Interviewer: A tryptophan stands out among the helices of this site, on an HTH domain-containing protein from Staphylococcus lugdunensis.

The target sequence is: MMIDRQLKLVQLFLNNQSSYLTSDEIATYLNVSNRTARNDIKIVNMSLLAELIISVKAKGYTLNTARYTIEDIEAALQRFSLQDSNHLVQLGYRLLMHHTIVTLTDLEQQFCFTKRELLDYLERLRMWCDKFEVDIHIKKEKVLL

The starting minibinder is: MTEEEREEVRRKLERRVKGLQSFLELVREAYRASGGRDDPELERIYREAQEKVEELQEAIDRQ

Folding the sequences together gives this model.
Amino acid sequence: MMIDRQLKLVQLFLNNQSSYLTSDEIATYLNVSNRTARNDIKIVNMSLLAELIISVKAKGYTLNTARYTIEDIEAALQRFSLQDSNHLVQLGYRLLMHHTIVTLTDLEQQFCFTKRELLDYLERLRMWCDKFEVDIHIKKEKVLL
Amino acid sequence: MTEEEREEVRRKLERRVKGLQSFLELVREAYRASGGRDDPELERIYREAQEKVEELQEAIDRQ
């Protein structure tokens, strides 16, 4: 799951499609260190689209428009909304409207979460449901209600 | 169906109803956080969960 800063990074490149940006320029725009900016690029390329932001020697970073259209990139962004409340509601809907056992892997794939992101949302749901004496727990990679 | 089996079905249904009622409150909280803005997806989710609660309550009543 990408954070808001990493989505801003993608939008920065969409607004500067034919330009090259150095790691210094990206870091300044995002108000982070160069190391964080490079790591954000790595996370975007792992989470949104493989090899989306590429490094060109002596020029800097740019969008891989040889591989992806702007429409491809915008569609991918729509799939990775940062609206936490919507993700928590969608995960809760999946778990509570169905009464079959689901695995962590099933949920990771359905919602495009990393395991860490999924476990964070599951803990937030568990704390919410505990108020109503409904227990959610994980046993052998299965989510149990 | 034995009486013990009927009671187990009833308990499972009651737990599901409690879970869905807690979920309806979560959806209400999401509406509140958005400032009450129109959100067709939240409206659909809320309606579907309400309908499921009604369905399960009817099933409980038949036990």

How do they meet?

Designer: The binder's first helix lies across target Trp128, Phe132, Leu96 and Met97, while its second covers Val89 and Tyr93. Every verdict on binding comes from scoring predicted structures, so neither shapes nor outcomes are measured. Each trial modifies the incumbent, the best design so far.

Interviewer: What does E25K do?

Designer: It scores level with the starting design, which stays. Binder Glu25, in the first helix, rests against target Trp128 and Phe132. Lysine keeps only Phe132, and reversing the charge makes little apparent difference.

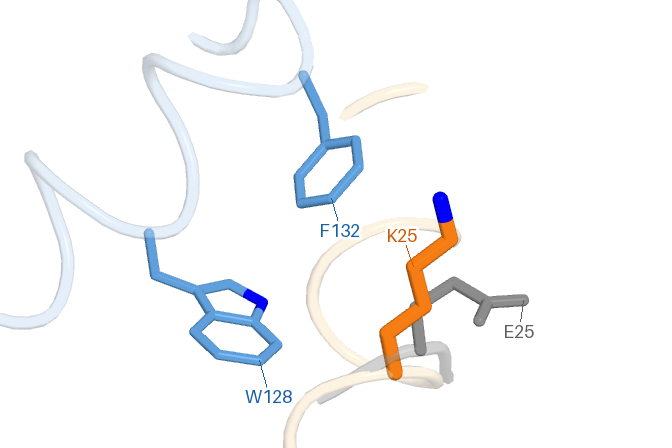
E25K beside target Trp128 and Phe132, with the old side chain gray, the new one orange and target residues blue. Only one of the repeated predictions is pictured each time, with dashes for its possible hydrogen bonds; the text goes by what most predictions agree on, which may be fewer bonds.

Interviewer: And E25M?

Designer: It also ties and is set aside. Methionine reaches both target rings, as glutamate does, but its greasier side chain brings no evident gain.

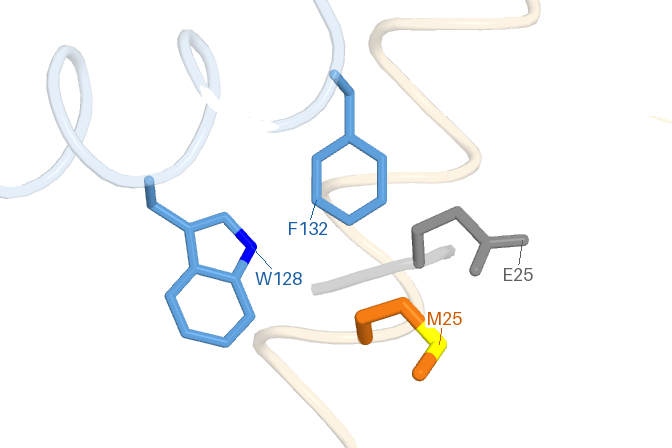
E25M with target Trp128 and Phe132.

Interviewer: What about L20V+S22Y?

Designer: The pair scores far below the incumbent. In the first helix, Leu20 originally meets target Leu96 and Met97, while Ser22 touches Phe132 and makes a backbone hydrogen bond to Trp128. Afterwards, the binder cannot be placed reliably. Tyrosine may crowd the site, or valine may fall short, but neither swap is isolated.

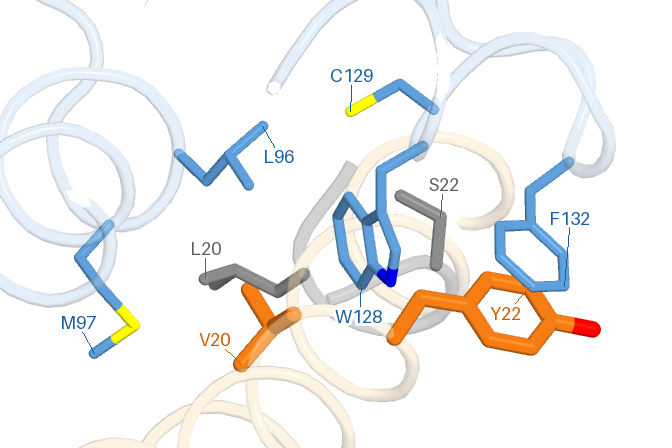
L20V+S22Y with target Leu96, Met97, Trp128, Cys129 and Phe132.

Interviewer: How does R16A fare?

Designer: It is predicted to bind far worse and is dropped. Binder Arg16 lies against target His99, and with alanine there is no dependable docking arrangement. This end of the interface may need a side chain long enough to reach that loop.

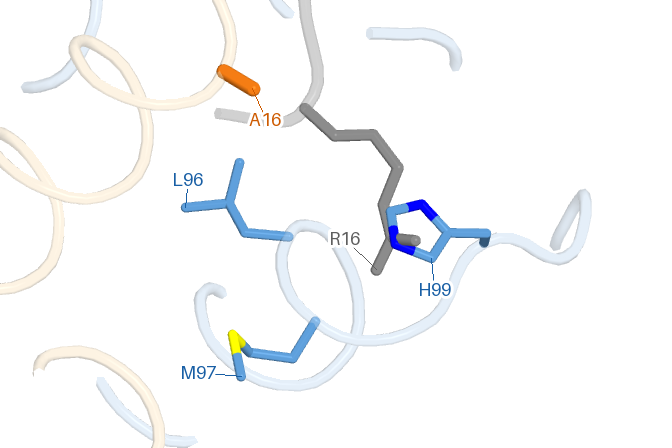
R16A with target Leu96, Met97 and His99.

Interviewer: What happens with K18R?

Designer: It is predicted to improve binding and becomes the incumbent. Binder Lys18 has a salt bridge to target Glu133, whereas arginine only grazes Phe132, Glu133 and Val134. Elsewhere, binder Ser22 gains target Cys129, and Phe23 picks up Met97 as Lys52 loses it. Those shifts might help, but the local contacts don't explain the gain.

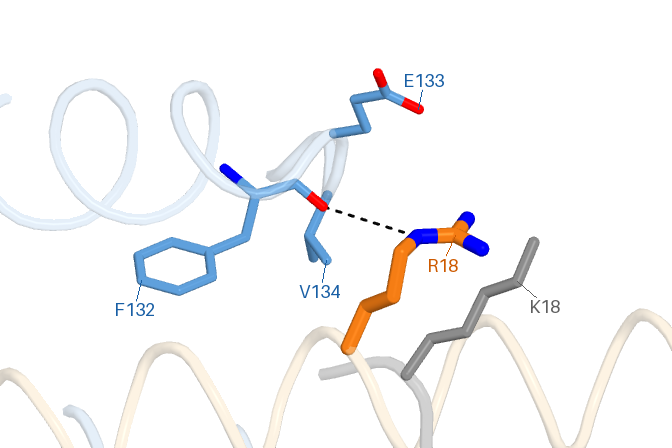
K18R with target Phe132, Glu133 and Val134.

Interviewer: And E29S, further along that helix?

Designer: It matches the incumbent, so Glu29 stays. Both side chains touch target Trp128, suggesting that this contact needs neither length nor charge.

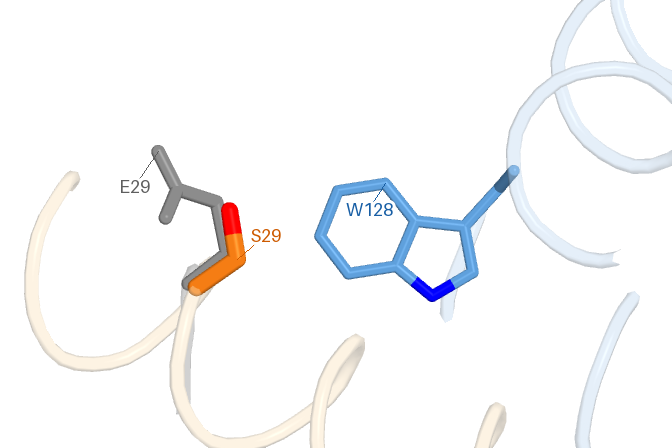
E29S with target Trp128.

Interviewer: How about S22A?

Designer: This swap scores above the incumbent and is carried forward. Like serine, alanine touches target Cys129 and Phe132 and keeps the backbone hydrogen bond to Trp128. Binder Arg18 gains a hydrogen bond to the target's Glu133 backbone, and Glu48 settles against Tyr93 and Met97, though Leu42 leaves Val89. Alanine favors helices, and may suit this nonpolar spot better than a residue bearing a hydroxyl.

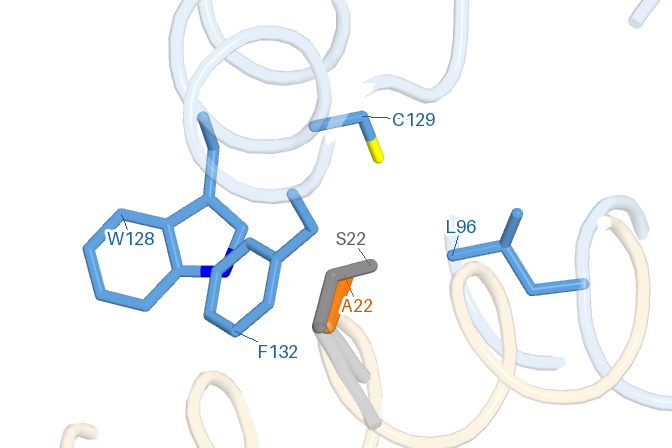
S22A with target Leu96, Trp128, Cys129 and Phe132.

Interviewer: What does its neighbor, Q21M, do?

Designer: Predicted binding is essentially unchanged, and Gln21 remains. Either residue only skims target Phe132, probably leaving methionine little surface to bury.

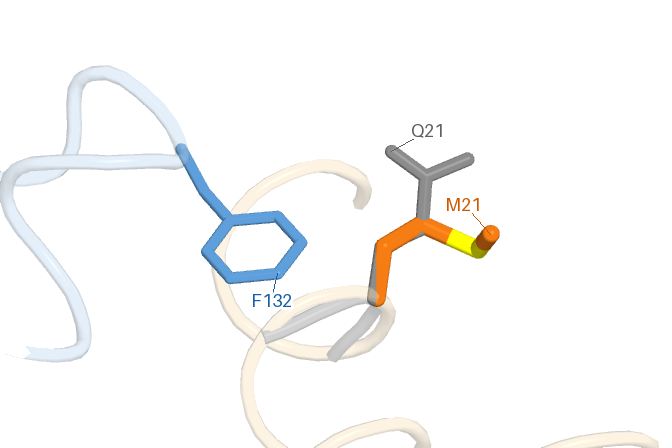
Q21M with target Phe132.

Interviewer: And R16K+L20F?

Designer: Together they are predicted to impair binding, so neither is kept. Lys16 has no stable target contact, where arginine had His99. Phe20 reaches target Leu96 as well as Met97, leucine's only partner by this stage. The second helix gains contacts, but binder Arg18 loses its hydrogen bonds to the target backbone at Phe132 and Glu133, and Phe23 loses Met97. Looser contact with the loops may outweigh the added packing, though either swap could be responsible.

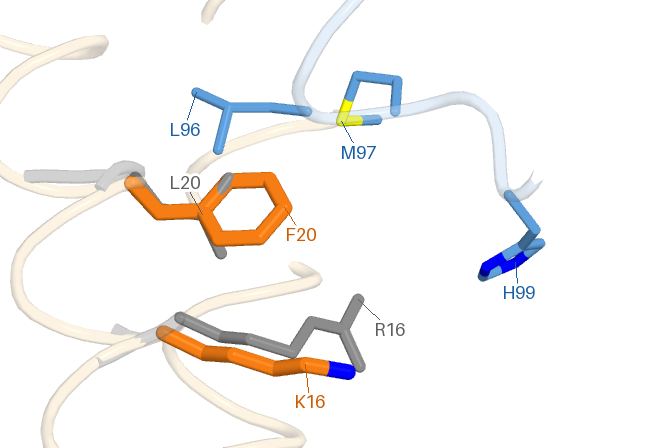
R16K+L20F with target Leu96, Met97 and His99.

Interviewer: What about R16H+F23L?

Designer: That design is predicted to bind better and takes over as incumbent. His16 retains arginine's contact with target His99 and adds hydrogen bonds to the backbone of Leu96 and Met97. In the middle of the first helix, Phe23 spans target Val89, Gly92, Tyr93, Leu96 and Met97, while Leu23 touches just Gly92 and Tyr93. Binder Leu42 and Ile45 gain Val89 and Gln21 gains Phe132, although Ala22 loses Cys129 and Glu48 loses Met97. The smaller leucine may let the helices seat better, but this trial alone cannot divide the credit.

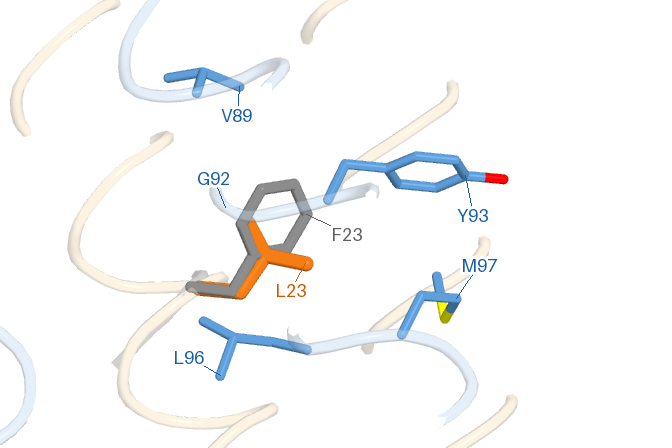
F23L with target Val89, Gly92, Tyr93, Leu96 and Met97.

Interviewer: How does L20I compare?

Designer: It comes out even, and Leu20 stays. Both isomers touch target Met97, which seems to accept either branching pattern.

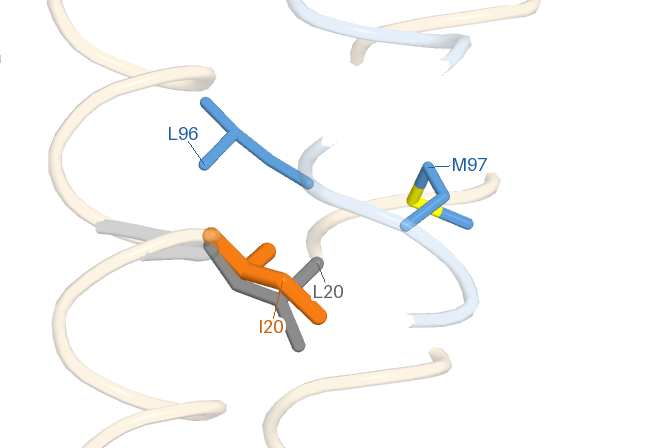
L20I with target Leu96 and Met97.

Interviewer: And L23F, with His16 in place?

Designer: It scores below the incumbent, so Leu23 is retained. Phenylalanine regains target Val89, Leu96 and Met97, yet binder His16 loses its hydrogen bond to Leu96, and Arg18 loses those to Phe132 and Glu133. This isolates a benefit of leucine in this design. The ring touches more, but its bulk may shift the helix away from those backbone partners.

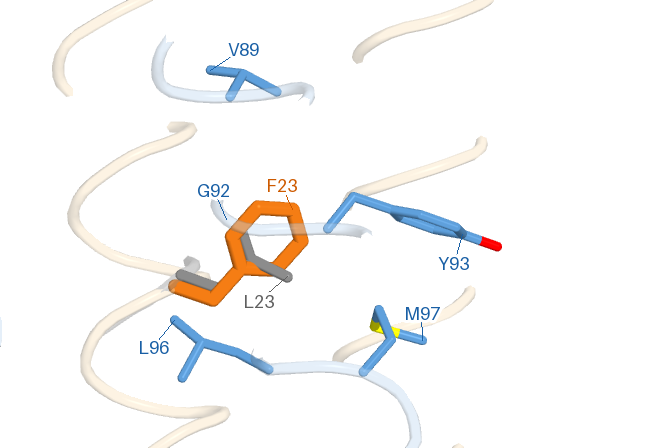
L23F with target Val89, Gly92, Tyr93, Leu96 and Met97.

Interviewer: What comes of E29M?

Designer: A tie, leaving the incumbent in place. Methionine leans on target Trp128 as glutamate does, while binder Leu26 loses Val89. As with serine, the chemistry at position 29 seems to matter little.

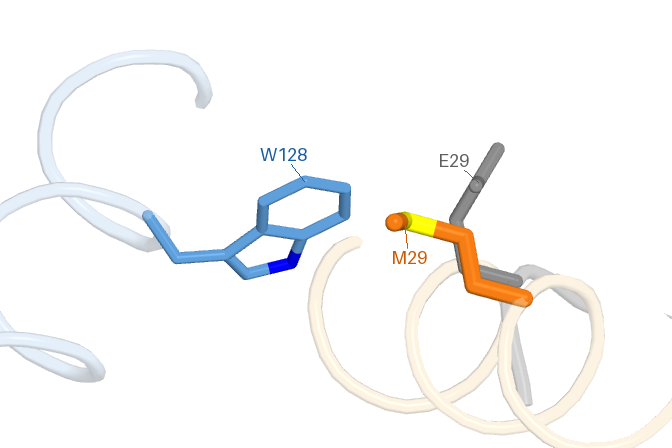
E29M with target Trp128.

Interviewer: What about G19S+A33N?

Designer: The pair scores about the same and is not adopted. Both original first-helix residues are barely within reach of the target. Ser19 meets target Leu96 and hydrogen-bonds to His99, while Asn33 hydrogen-bonds to Ser85. However, binder His16 loses its bond to Leu96, and Ile45 loses Val89. The gains and losses may cancel.

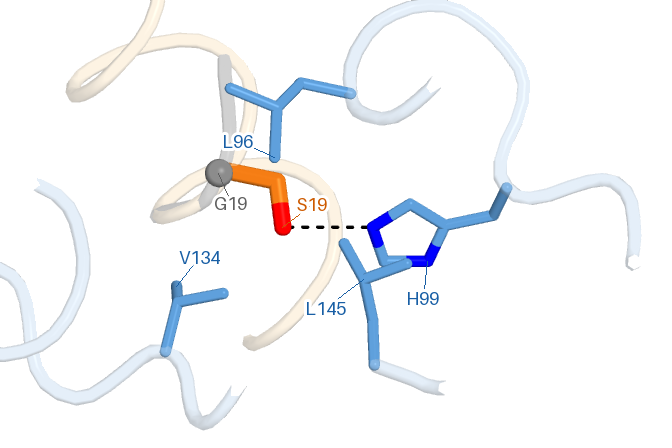
G19S with target Leu96, His99, Val134 and Leu145.

Interviewer: And L26V?

Designer: Predicted binding holds steady, so Leu26 stays. Valine reaches the same target residues, Leu88, Val89 and Trp128. Binder Ala22 loses its backbone hydrogen bond to Trp128 but gains Cys129, and Arg18 comes to rest against Phe132. A shorter hydrophobic side chain appears sufficient here.

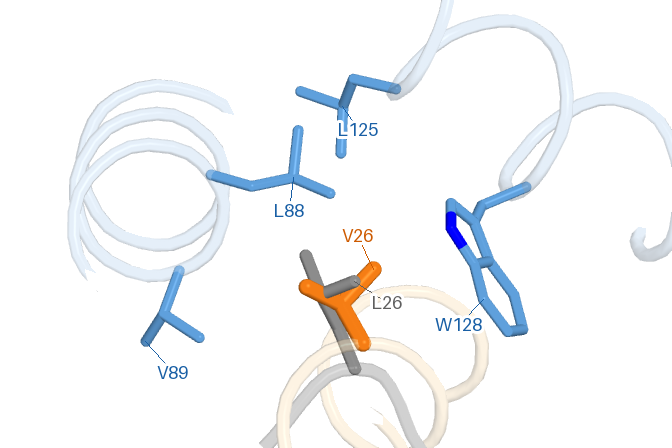
L26V with target Leu88, Val89, Leu125 and Trp128.

Interviewer: How does R18F do?

Designer: It draws level with the incumbent without replacing it. Binder Arg18 hydrogen-bonds to the target backbone at Phe132 and Glu133, whereas phenylalanine merely brushes that stretch. Binder Gln21 also loses Phe132, and Leu26 loses Val89. The contacts don't explain why these losses cost so little.

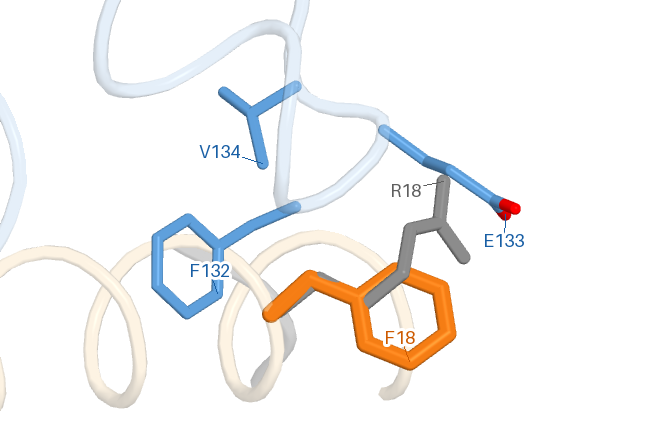
R18F with target Phe132, Glu133 and Val134.

Interviewer: And R18Y?

Designer: Again there is no real change, and Arg18 remains. Tyrosine also gives up the backbone bonds for a glancing contact, while binder Ala22 gains target Cys129 and Gln21 loses Phe132. Both aromatic swaps suggest that arginine's bonds are dispensable, so their loss alone probably doesn't explain the earlier setbacks.

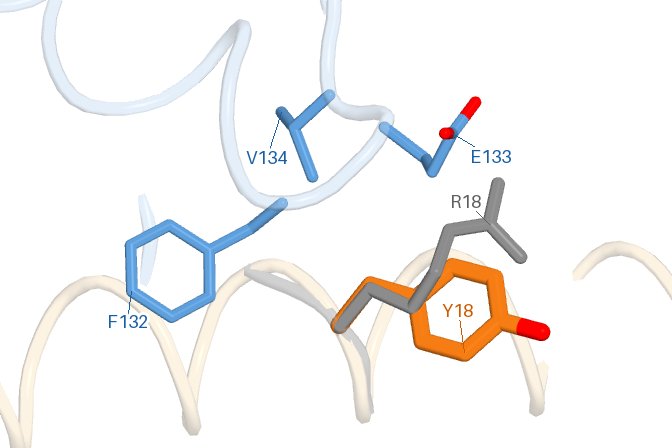
R18Y with target Phe132, Glu133 and Val134.

Interviewer: What does E25Q do?

Designer: It scores on a par with the incumbent, which stands. Binder Glu25 now touches only target Phe132, and glutamine adds Trp128 while Leu26 loses Val89. Charge again seems unimportant here.

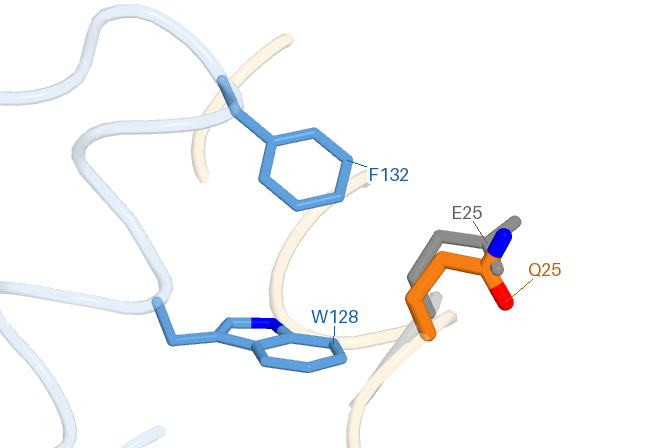
E25Q with target Trp128 and Phe132.

Interviewer: Which design is best overall?

Designer: The one carrying R16H+K18R+S22A+F23L, which scores far above the start and has a confidently predicted interface. Its sequence is: MTEEEREEVRRKLERHVRGLQALLELVREAYRASGGRDDPELERIYREAQEKVEELQEAIDRQ

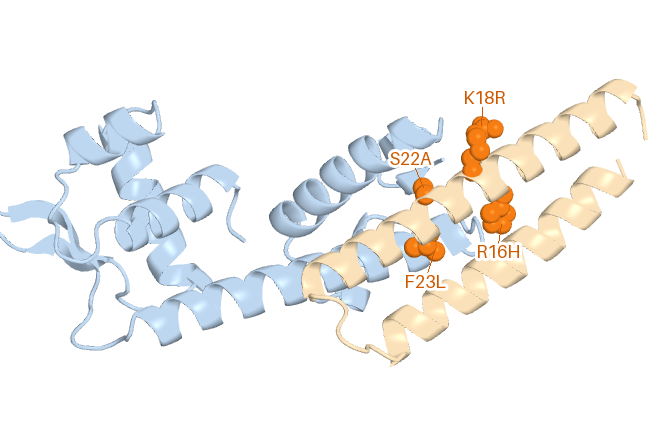
The whole final complex, with the target pale blue, the binder pale orange and side chains that differ from the start as orange spheres.

Interviewer: What does this target want from a binder?

Designer: The predictions favor a nonpolar core of modest size: binder Ala22 by target Trp128 and Phe132, Leu23 over Gly92 and Tyr93, leucine or isoleucine at 20 against Met97, and leucine or valine at 26 by Leu88, Val89 and Trp128. From the second helix, Leu42, Ile45, Glu48 and Lys52 cover target Val89, Tyr93 and Met97, though no swap tests them.

At the loops, they favor a residue at binder position 16 that reaches target His99, with histidine succeeding alongside Leu23. Arginine scores above lysine at 18, although aromatic rings later match it. Positions 21, 25 and 29 tolerate the swaps tried.

They disfavor alanine at 16, phenylalanine at 23, and the pairs L20V+S22Y and R16K+L20F. Extra contacts alone do not reliably improve predicted binding, and fit in the core appears to matter more.